# Mutational analysis of a minibinder against a Kordiimonas sediminis hydrolase

A surface that mixes hydrophobic side chains, glycine-rich backbone and charged groups poses a chemical problem: a binder must cover the nonpolar patches without leaving buried polar groups unpaired. Such a site, on an AB hydrolase-1 domain-containing protein from Kordiimonas sediminis, was addressed here with a three-helix minibinder of 76 residues.

Target sequence, possibly one domain of the protein: MGGHSLGGHLSSVFSALFPEKIDGIVHIACSFPFKGAYPGRTGRQIGLLCNLIPLFGLFWGYYPGKLVGFGGNEYLGVMQDWRMWARSGCFDTADFKDINQKMSNFTGQVVSIRMDQDDYATDQGLELAVSGFTAAKVDRVQLTEEHQGKYLGHFNWAKKPKGVAQSISDWISKTGEEQG

Starting binder sequence: DDEDVVQRIFAQMDRFQQAAFYLYRKGALTEEDIDELFSLMEKIFQSIRDGDVPESIALLDELREFAKRVLRRAAQ

Here is the predicted structure of the unmutated complex.
């Protein structure tokens, strides 16, 4: 399992719910969105977005099926979970509790791939994203100009993702040799 | 173009994980659906390891068809 930012956080929730079905998790630029982990303007912007998300439900309910296809109601639910994470600093949602504790049941491997110029990342946010994996092997990979050239941001890494792809390949090969 | 494929892989995986999580919250995913999702995701990461672009594209198509099948069933 794995993903970029929100997708990585959802992969972590799935690992907490199904620890025996998942061998490994890939986080790409996964800094947890807790507003308290972001001092100053960024933290205030996270707080503002949290206040606006209930309003998105009104607009999103207007668009589903016609404009977005299968994704309309799924986005609203995921945004509501993101709001709870941003306010609480933990992975709990309305439907799934004690997720941070359940992450300790995952005994596989995690790689946290981090971009040197990610403006949406803080040290606290990056560690909050993996802190629940107390029984897993967590590898932390910081990508620099040597790995990605100038493509070291939260989103633009994907334009030239050579370093990210190599880090995933190396990590998978390493865990395959260790048999998991 | 090969860099564009990697970008598309992660964008599609993220979108489908969001949809799968929503469907799981609604009780619309079976155990077999969860197994299929996790297997597809693992195969996609293995295709990235191997640099196998045609396999990665084929796996994204399988993931899309999986999502359509589950959404259609959930709408019944």
């Amino acid at each position: 399992m794995g993903g970029h930012s929100l997708g990585g956080h959802l992969s972590s929730v799935f690992s907490a719910l199904f620890p025996e079905k998942i061998d490994g998790i890939v986080h790409i630029a996964c800094s947890f969105p807790f507003k308290g982990a972001y001092p100053g303007r960024t933290g205030r912007q996270i707080g503002l977005l949290c206040n606006l998300i209930p309003l998105f439900g009104l607009f999103w309910g207007y668009y589903p099926g016609k404009l977005v296809g299968f994704g309309g109601n799924e986005y609203l639910g995921v945004m509501q979970d993101w709001r709870m994470w941003a306010r609480s600093g933990c992975f709990d949602t309305a439907d799934f509790k004690d997720i941070n504790q359940k992450m300790s049941n995952f005994t596989g491997q995690v790689v946290s791939i981090r971009m040197d110029q990610d403006d949406y990342a803080t040290d606290q946010g990056l560690e909050l994203a993996v802190s629940g994996f107390t029984a897993a092997k967590v590898d932390r990979v910081q990508l620099t100009e040597e790995h990605q050239g100038k493509y070291l941001g939260h989103f633009n890494w994907a334009k030239k993702p050579k370093g990210v792809a190599q880090s995933i390949s190396d990590w998978i090969s390493k865990t395959g040799e260790e048999q998991g | 173009d090969d860099e564009d494929v990697v970008q598309r892989i992660f964008a599609q995986m993220d979108r489908f994980q969001q949809a799968a999580f929503y469907l799981y919250r609604k009780g619309a995913l079976t155990e077999e659906d969860i197994d299929e999702l996790f297997s597809l995701m693992e195969k996609i990461f293995q295709s990235i390891r191997d640099g196998d672009v045609p396999e990665s594209i084929a796996l994204l198509d399988e993931l899309r068809e999986f999502a359509k099948r589950v959404l259609r069933r959930a709408a019944q």

All structures were computed models, and all binding outcomes were predictions drawn from them rather than measurements. Mutations always refer to the binder, and each variant was built on and compared with the template, the best design up to that point.

## Variant 1: R15L, Y24K and I34T

For R15L, Y24K and I34T together, the predicted binding verdict was strongly unfavorable. In the template, R15 on helix 1 had touched target F70 and hydrogen bonded to target Y75. Y24, further along that helix, had covered target L17, F18 and F96, while I34 on helix 2 had met target F18 and K21. The variant could not be placed reliably and was discarded. Losing hydrophobic cover around target F18 was a plausible cause, although no mutation was isolated.

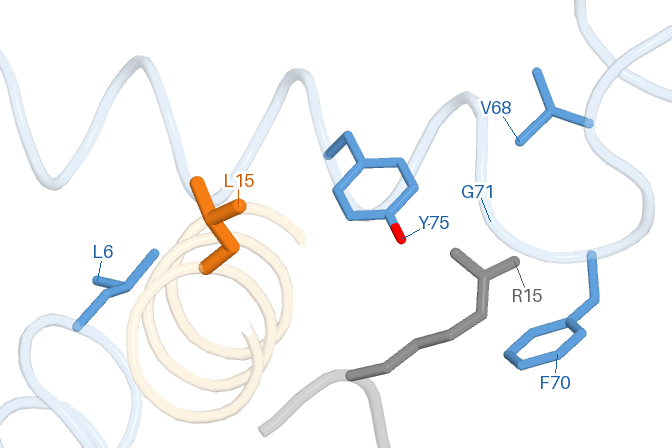
R15L near target F70 and Y75, with the variant laid onto the earlier pose; the old side chain is gray, the new one orange and target residues blue. The close-ups each come from a single predicted structure, whose polar contacts are dashed; the description keeps to bonds found in a majority of the models.

## Variant 2: F21Y

In this binder, F21Y greatly boosted predicted binding. The phenylalanine on helix 1 had occupied a hydrophobic patch formed by target L10, V13, F14 and F96. Tyrosine preserved these contacts and added a hydrogen bond to target D81. The gain probably arose because the ring still suited the patch while its hydroxyl reached a carboxylate at the edge. This variant became the template.

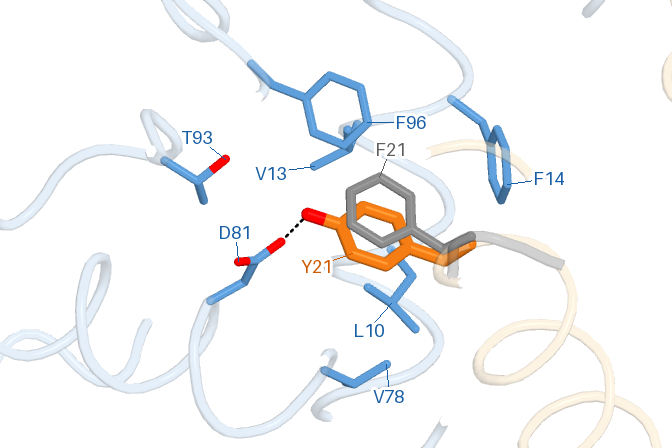
F21Y among target L10, V13, F14, D81 and F96.

## Variant 3: Y24M

Y24M made predicted binding weaker. Methionine retained the tyrosine's contacts with target L17, F18 and F96 and also reached target F14, but binder Q17 lost its hydrogen bond to target S11. A flexible chain may have complemented the target's phenylalanines less well than a rigid ring. Y24 was retained.

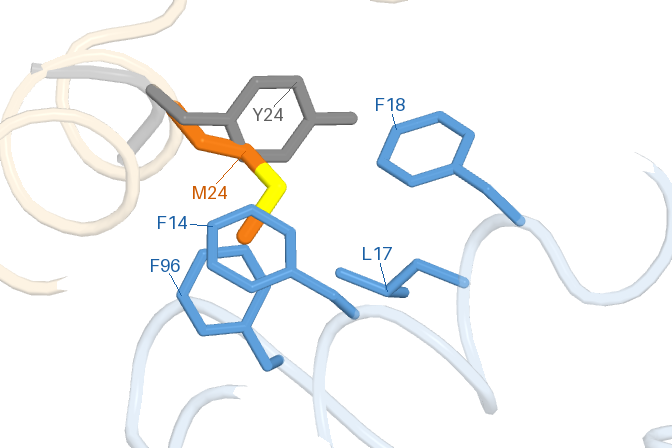
Y24M beside target F14, L17, F18 and F96.

## Variant 4: Q18Y

For Q18Y, the computed verdict was unfavorable. Glutamine on helix 1 had lain against target L6, L10 and V78. Tyrosine kept the leucines but lost V78, and binder Y22 left target G77. The ring possibly fitted this space poorly despite its hydrophobic neighbors, and the template was unchanged.

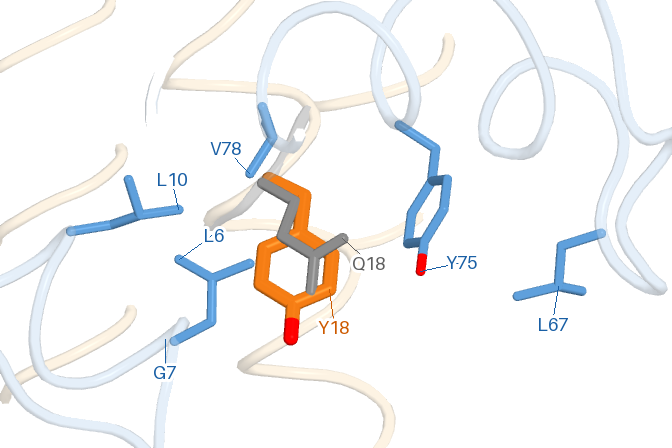
Q18Y near target L6, L10 and V78.

## Variant 5: R15L, Q18M and F45W

Together, R15L, Q18M and F45W sharply reduced predicted binding. Position 15 exchanged a marginal contact with target F70 for one with target L67. M18 kept the glutamine's partners, and W45 on helix 2 met target M1, G2, V26 and I168, as phenylalanine had. Elsewhere, binder R25 lost its hydrogen bond to the backbone of target G77. These modest changes did not readily explain so large a decline, and none of the mutations was kept.

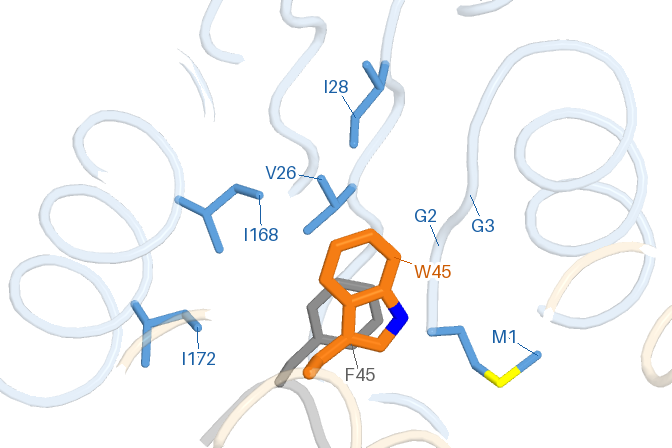
F45W beside target M1, G2, V26 and I168.

## Variant 6: F10Y, Y24A and L71G

F10Y, Y24A and L71G made predicted binding far weaker. In the template, F10 on helix 1 had rested against target I28, W157 and I168, and L71 on helix 3 against target F70. The variant yielded no dependable complex and was dropped. It brought a hydroxyl into nonpolar surroundings, removed the ring at position 24 and placed a helix-destabilizing glycine at 71, any of which could have contributed.

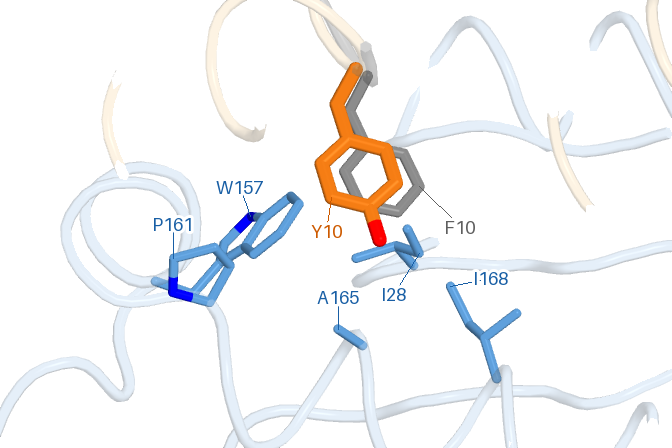
F10Y near target I28, W157 and I168.

## Variant 7: M41D

For M41D, the predicted verdict was favorable. Methionine on helix 2 had simply touched target M1, whereas aspartate also hydrogen bonded to its backbone. The start of helix 1 changed partners too, with binder E3 and V6 leaving target P161 for the stretch from A165 to I168. A short carboxylate seemed well suited to the exposed backbone at the start of the target chain, and the variant became the template.

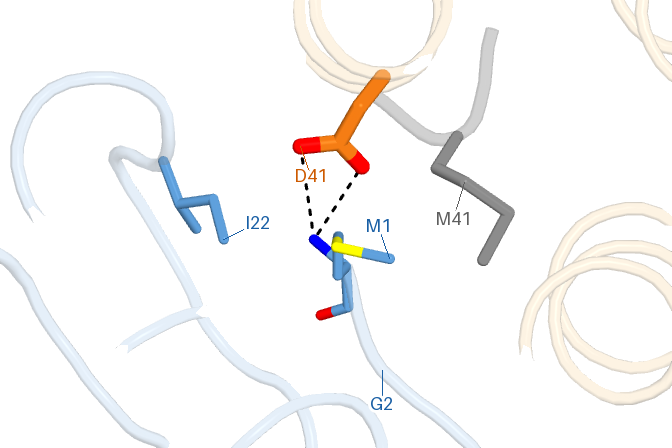
M41D beside target M1, G2 and I22.

## Variant 8: A19M

A19M did not appreciably alter predicted binding. Alanine on helix 1 had no persistent partner, and methionine only grazed target Y75, probably burying too little surface to matter. The template kept A19.

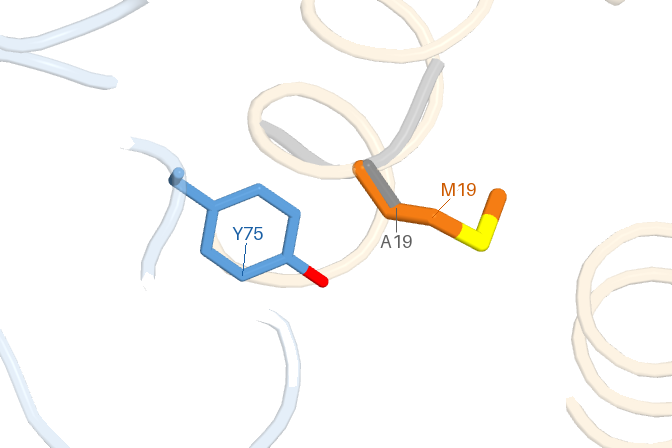
A19M near target Y75.

## Variant 9: D1S, Q17V and R25K

D1S, Q17V and R25K made predicted binding stronger. Position 1 remained away from the target. On helix 1, Q17 had hydrogen bonded to the backbone of target G2 and G7; valine gave up those bonds, kept contact with target M1 and gained target L10 and F14. K25 preserved the arginine's salt bridges to target D81 and D95 and hydrogen bonded to the backbone of target G77. Either the hydrophobic fit or the lysine geometry could have helped, and all three mutations entered the template.

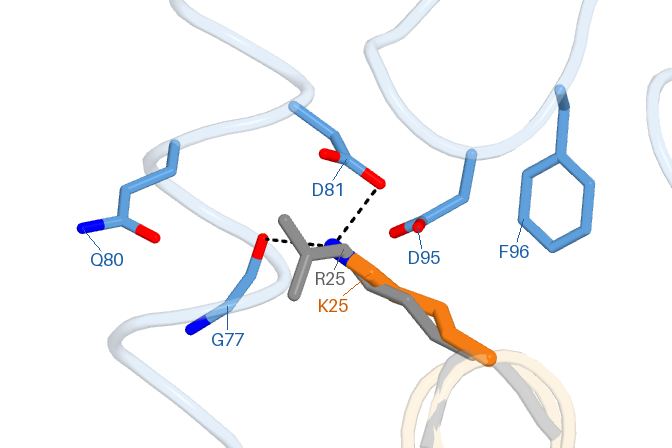
R25K near target G77, D81, D95 and F96.

## Variant 10: F10I and D41E

For F10I with D41E, the modeled binding verdict was unfavorable. F10 had by then spanned target G2, V26, I168 and I172, whereas isoleucine reached only target I28 and I168. Glutamate still touched target M1 but lost the backbone hydrogen bond. Both reduced coverage and an overlong acid were plausible causes, and the pair was discarded.

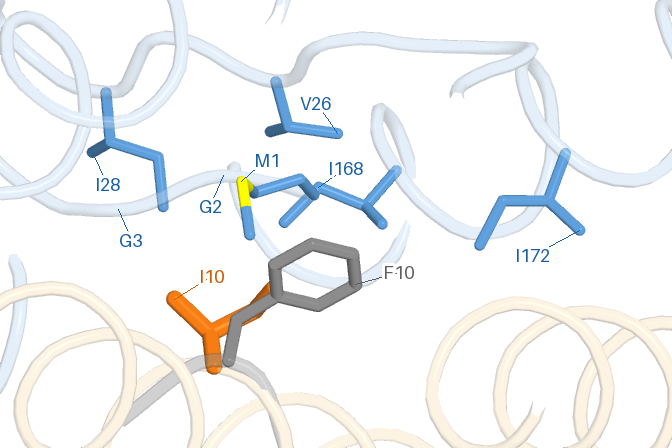
F10I near target G2, V26, I28, I168 and I172.

## Variant 11: Q7S

In this binder, Q7S left predicted binding essentially unchanged. Both residues, near the start of helix 1, touched target P161, suggesting that this contact did not need a long side chain. Q7 stayed in the template.

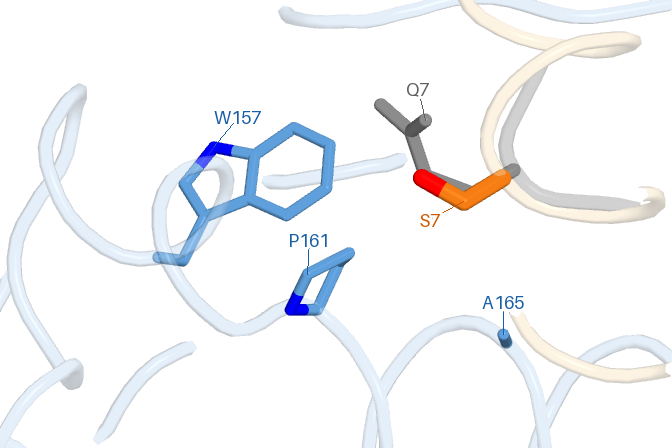
Q7S near target W157, P161 and A165.

## Variant 12: A20E, K25R and F45Y

A20E, K25R and F45Y made predicted binding little different. E20 on helix 1 touched target F14 as alanine had, and R25 kept the salt bridges but lost the hydrogen bond to target G77. Y45 exchanged target G24 and W171 for V26 and I168 and hydrogen bonded to the backbone of target G2. Gains and losses may have canceled, and the template was retained.

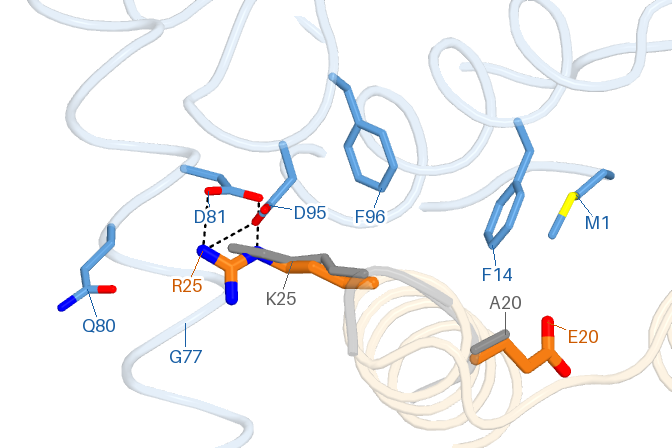
K25R and A20E with target F14, G77, D81, D95 and F96.

## Variant 13: R15Q and A20M

For R15Q with A20M, the predicted verdict was favorable. Neither arginine nor glutamine at position 15 had a lasting target contact, and M20 met target F14, as alanine had. Methionine may have covered that ring more fully, but the contacts did not establish the cause or separate the mutations. Both were carried forward.

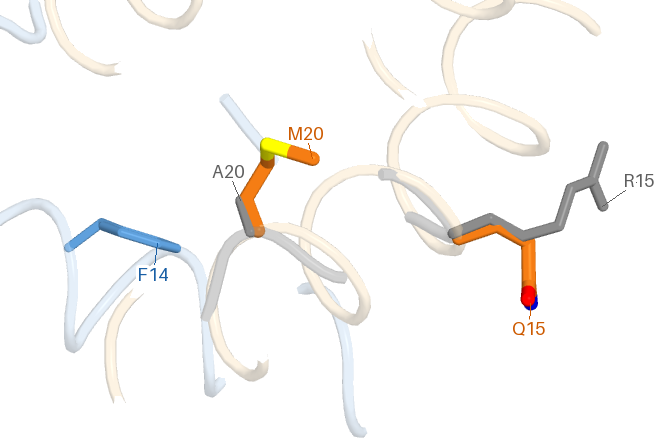
A20M and R15Q, shown with target F14.

## Variant 14: F45W

On its own, F45W reduced predicted binding. Phenylalanine had contacted target M1, G24, W171 and I172; tryptophan kept M1 and I172 but traded the others for G2, V26 and I168. The whole binder shifted, with its E3 and V6 moving from target A165 toward P161. The indole was perhaps too bulky for the template's pose, and F45 was kept.

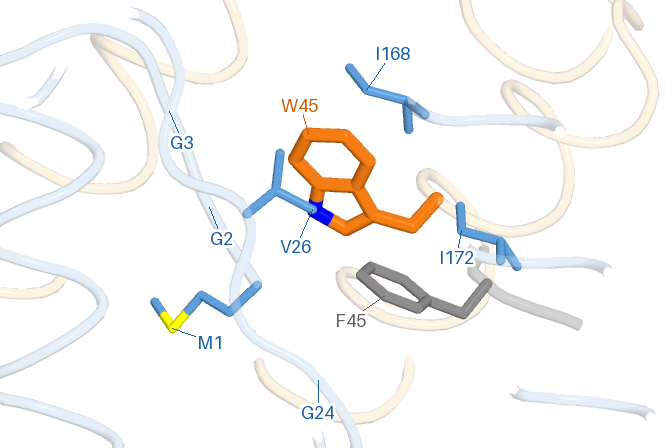
F45W among target M1, G2, G24, V26, I168 and I172.

## Variant 15: L71P

L71P made predicted binding weaker. Neither residue engaged the target consistently, so the interface contacts offered no explanation. Proline, which lacks a backbone amide hydrogen, may have disrupted helix 3. L71 was retained.

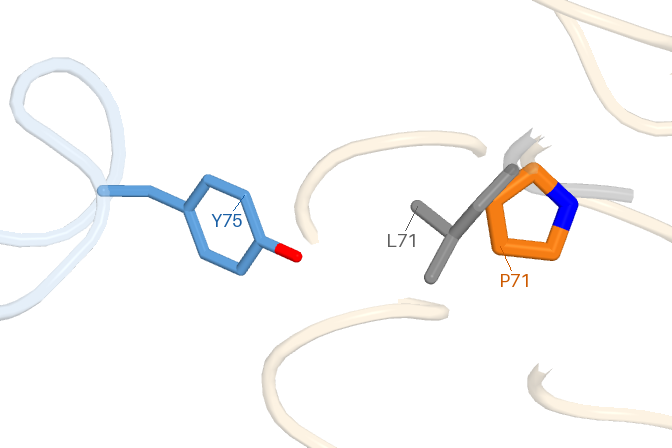
L71P, shown with target Y75.

## Variant 16: Y22Q

For Y22Q, the computed verdict was neutral. Tyrosine on helix 1 had only brushed target Y75 and V78, while glutamine lay against Y75 and hydrogen bonded to the backbone of V78. The new bond may merely have replaced one to water, and the mutation was not adopted.

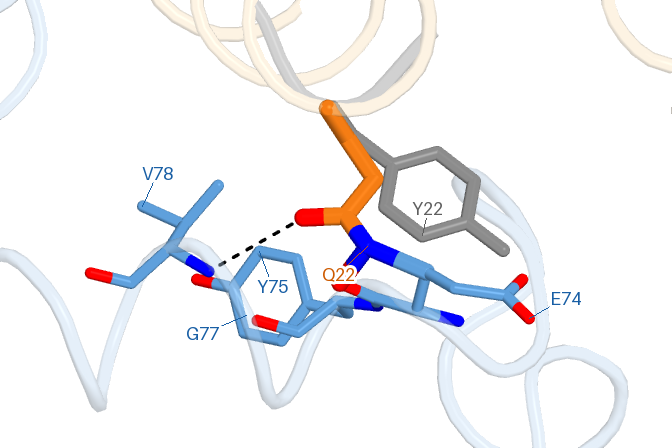
Y22Q near target Y75 and V78.

## Variant 17: Q7S

Applied to the newer template, Q7S again did not noticeably alter predicted binding. Serine preserved the glutamine's contact with target P161, consistent with a tolerant position. The template was unchanged.

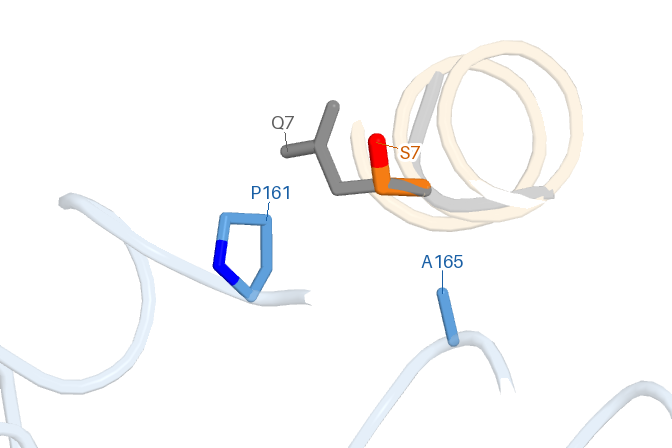
Q7S beside target P161 and A165.

## Variant 18: D14L, Q18I and F38L

D14L, Q18I and F38L made predicted binding much weaker. In the template, D14 on helix 1 had hydrogen bonded to the backbone of target H4 and G7, Q18 had met target L6 and L10, and F38 on helix 2 had covered target M1, F18, K21 and I22. No credible binding arrangement emerged, and the variant was discarded. Leucine could reproduce neither the aspartate's hydrogen bonds nor the ring's breadth, but individual effects remained unresolved.

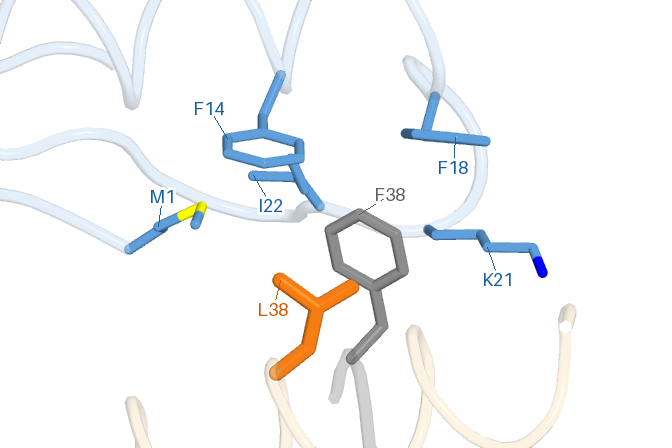
F38L near target M1, F18, K21 and I22.

## The final design and the requirements of the site

The best design overall was variant 13, carrying D1S, R15Q, Q17V, A20M, F21Y, R25K and M41D. Its interface was modeled with confidence, and its predicted binding was far better than that of the starting design.

Final binder sequence: SDEDVVQRIFAQMDQFVQAMYYLYKKGALTEEDIDELFSLDEKIFQSIRDGDVPESIALLDELREFAKRVLRRAAQ

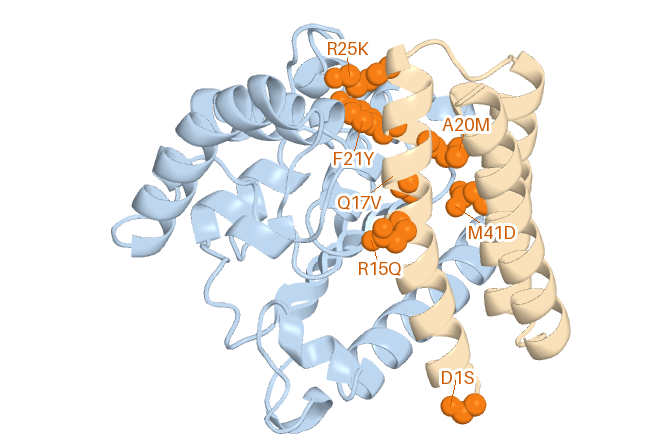
The final complex, with the target pale blue, the binder pale orange and side chains that differ from the start shown as orange spheres.

The predictions favored an aromatic interface on helices 1 and 2, supported by precisely placed polar groups. The clearest preferences were for tyrosine at binder position 21, joining a hydrophobic patch to target D81, and aspartate at 41, bonding to the backbone of target M1. Tyrosine was also preferred to methionine at 24, and phenylalanine to tryptophan at 45.

Support for other binder positions came from combined mutations and contacts. The favored model had phenylalanines at 10 and 38, nonpolar residues at 17 and 20, aspartate at 14 against the target backbone, and a positive charge at 25 facing target D81 and D95. Positions 7, 19 and 22 tolerated the substitutions tried.

The predictions argued against tyrosine at 18, tryptophan at 45, proline in helix 3 and, less directly, against shrinking the interface aromatics or replacing the backbone-bonding aspartates.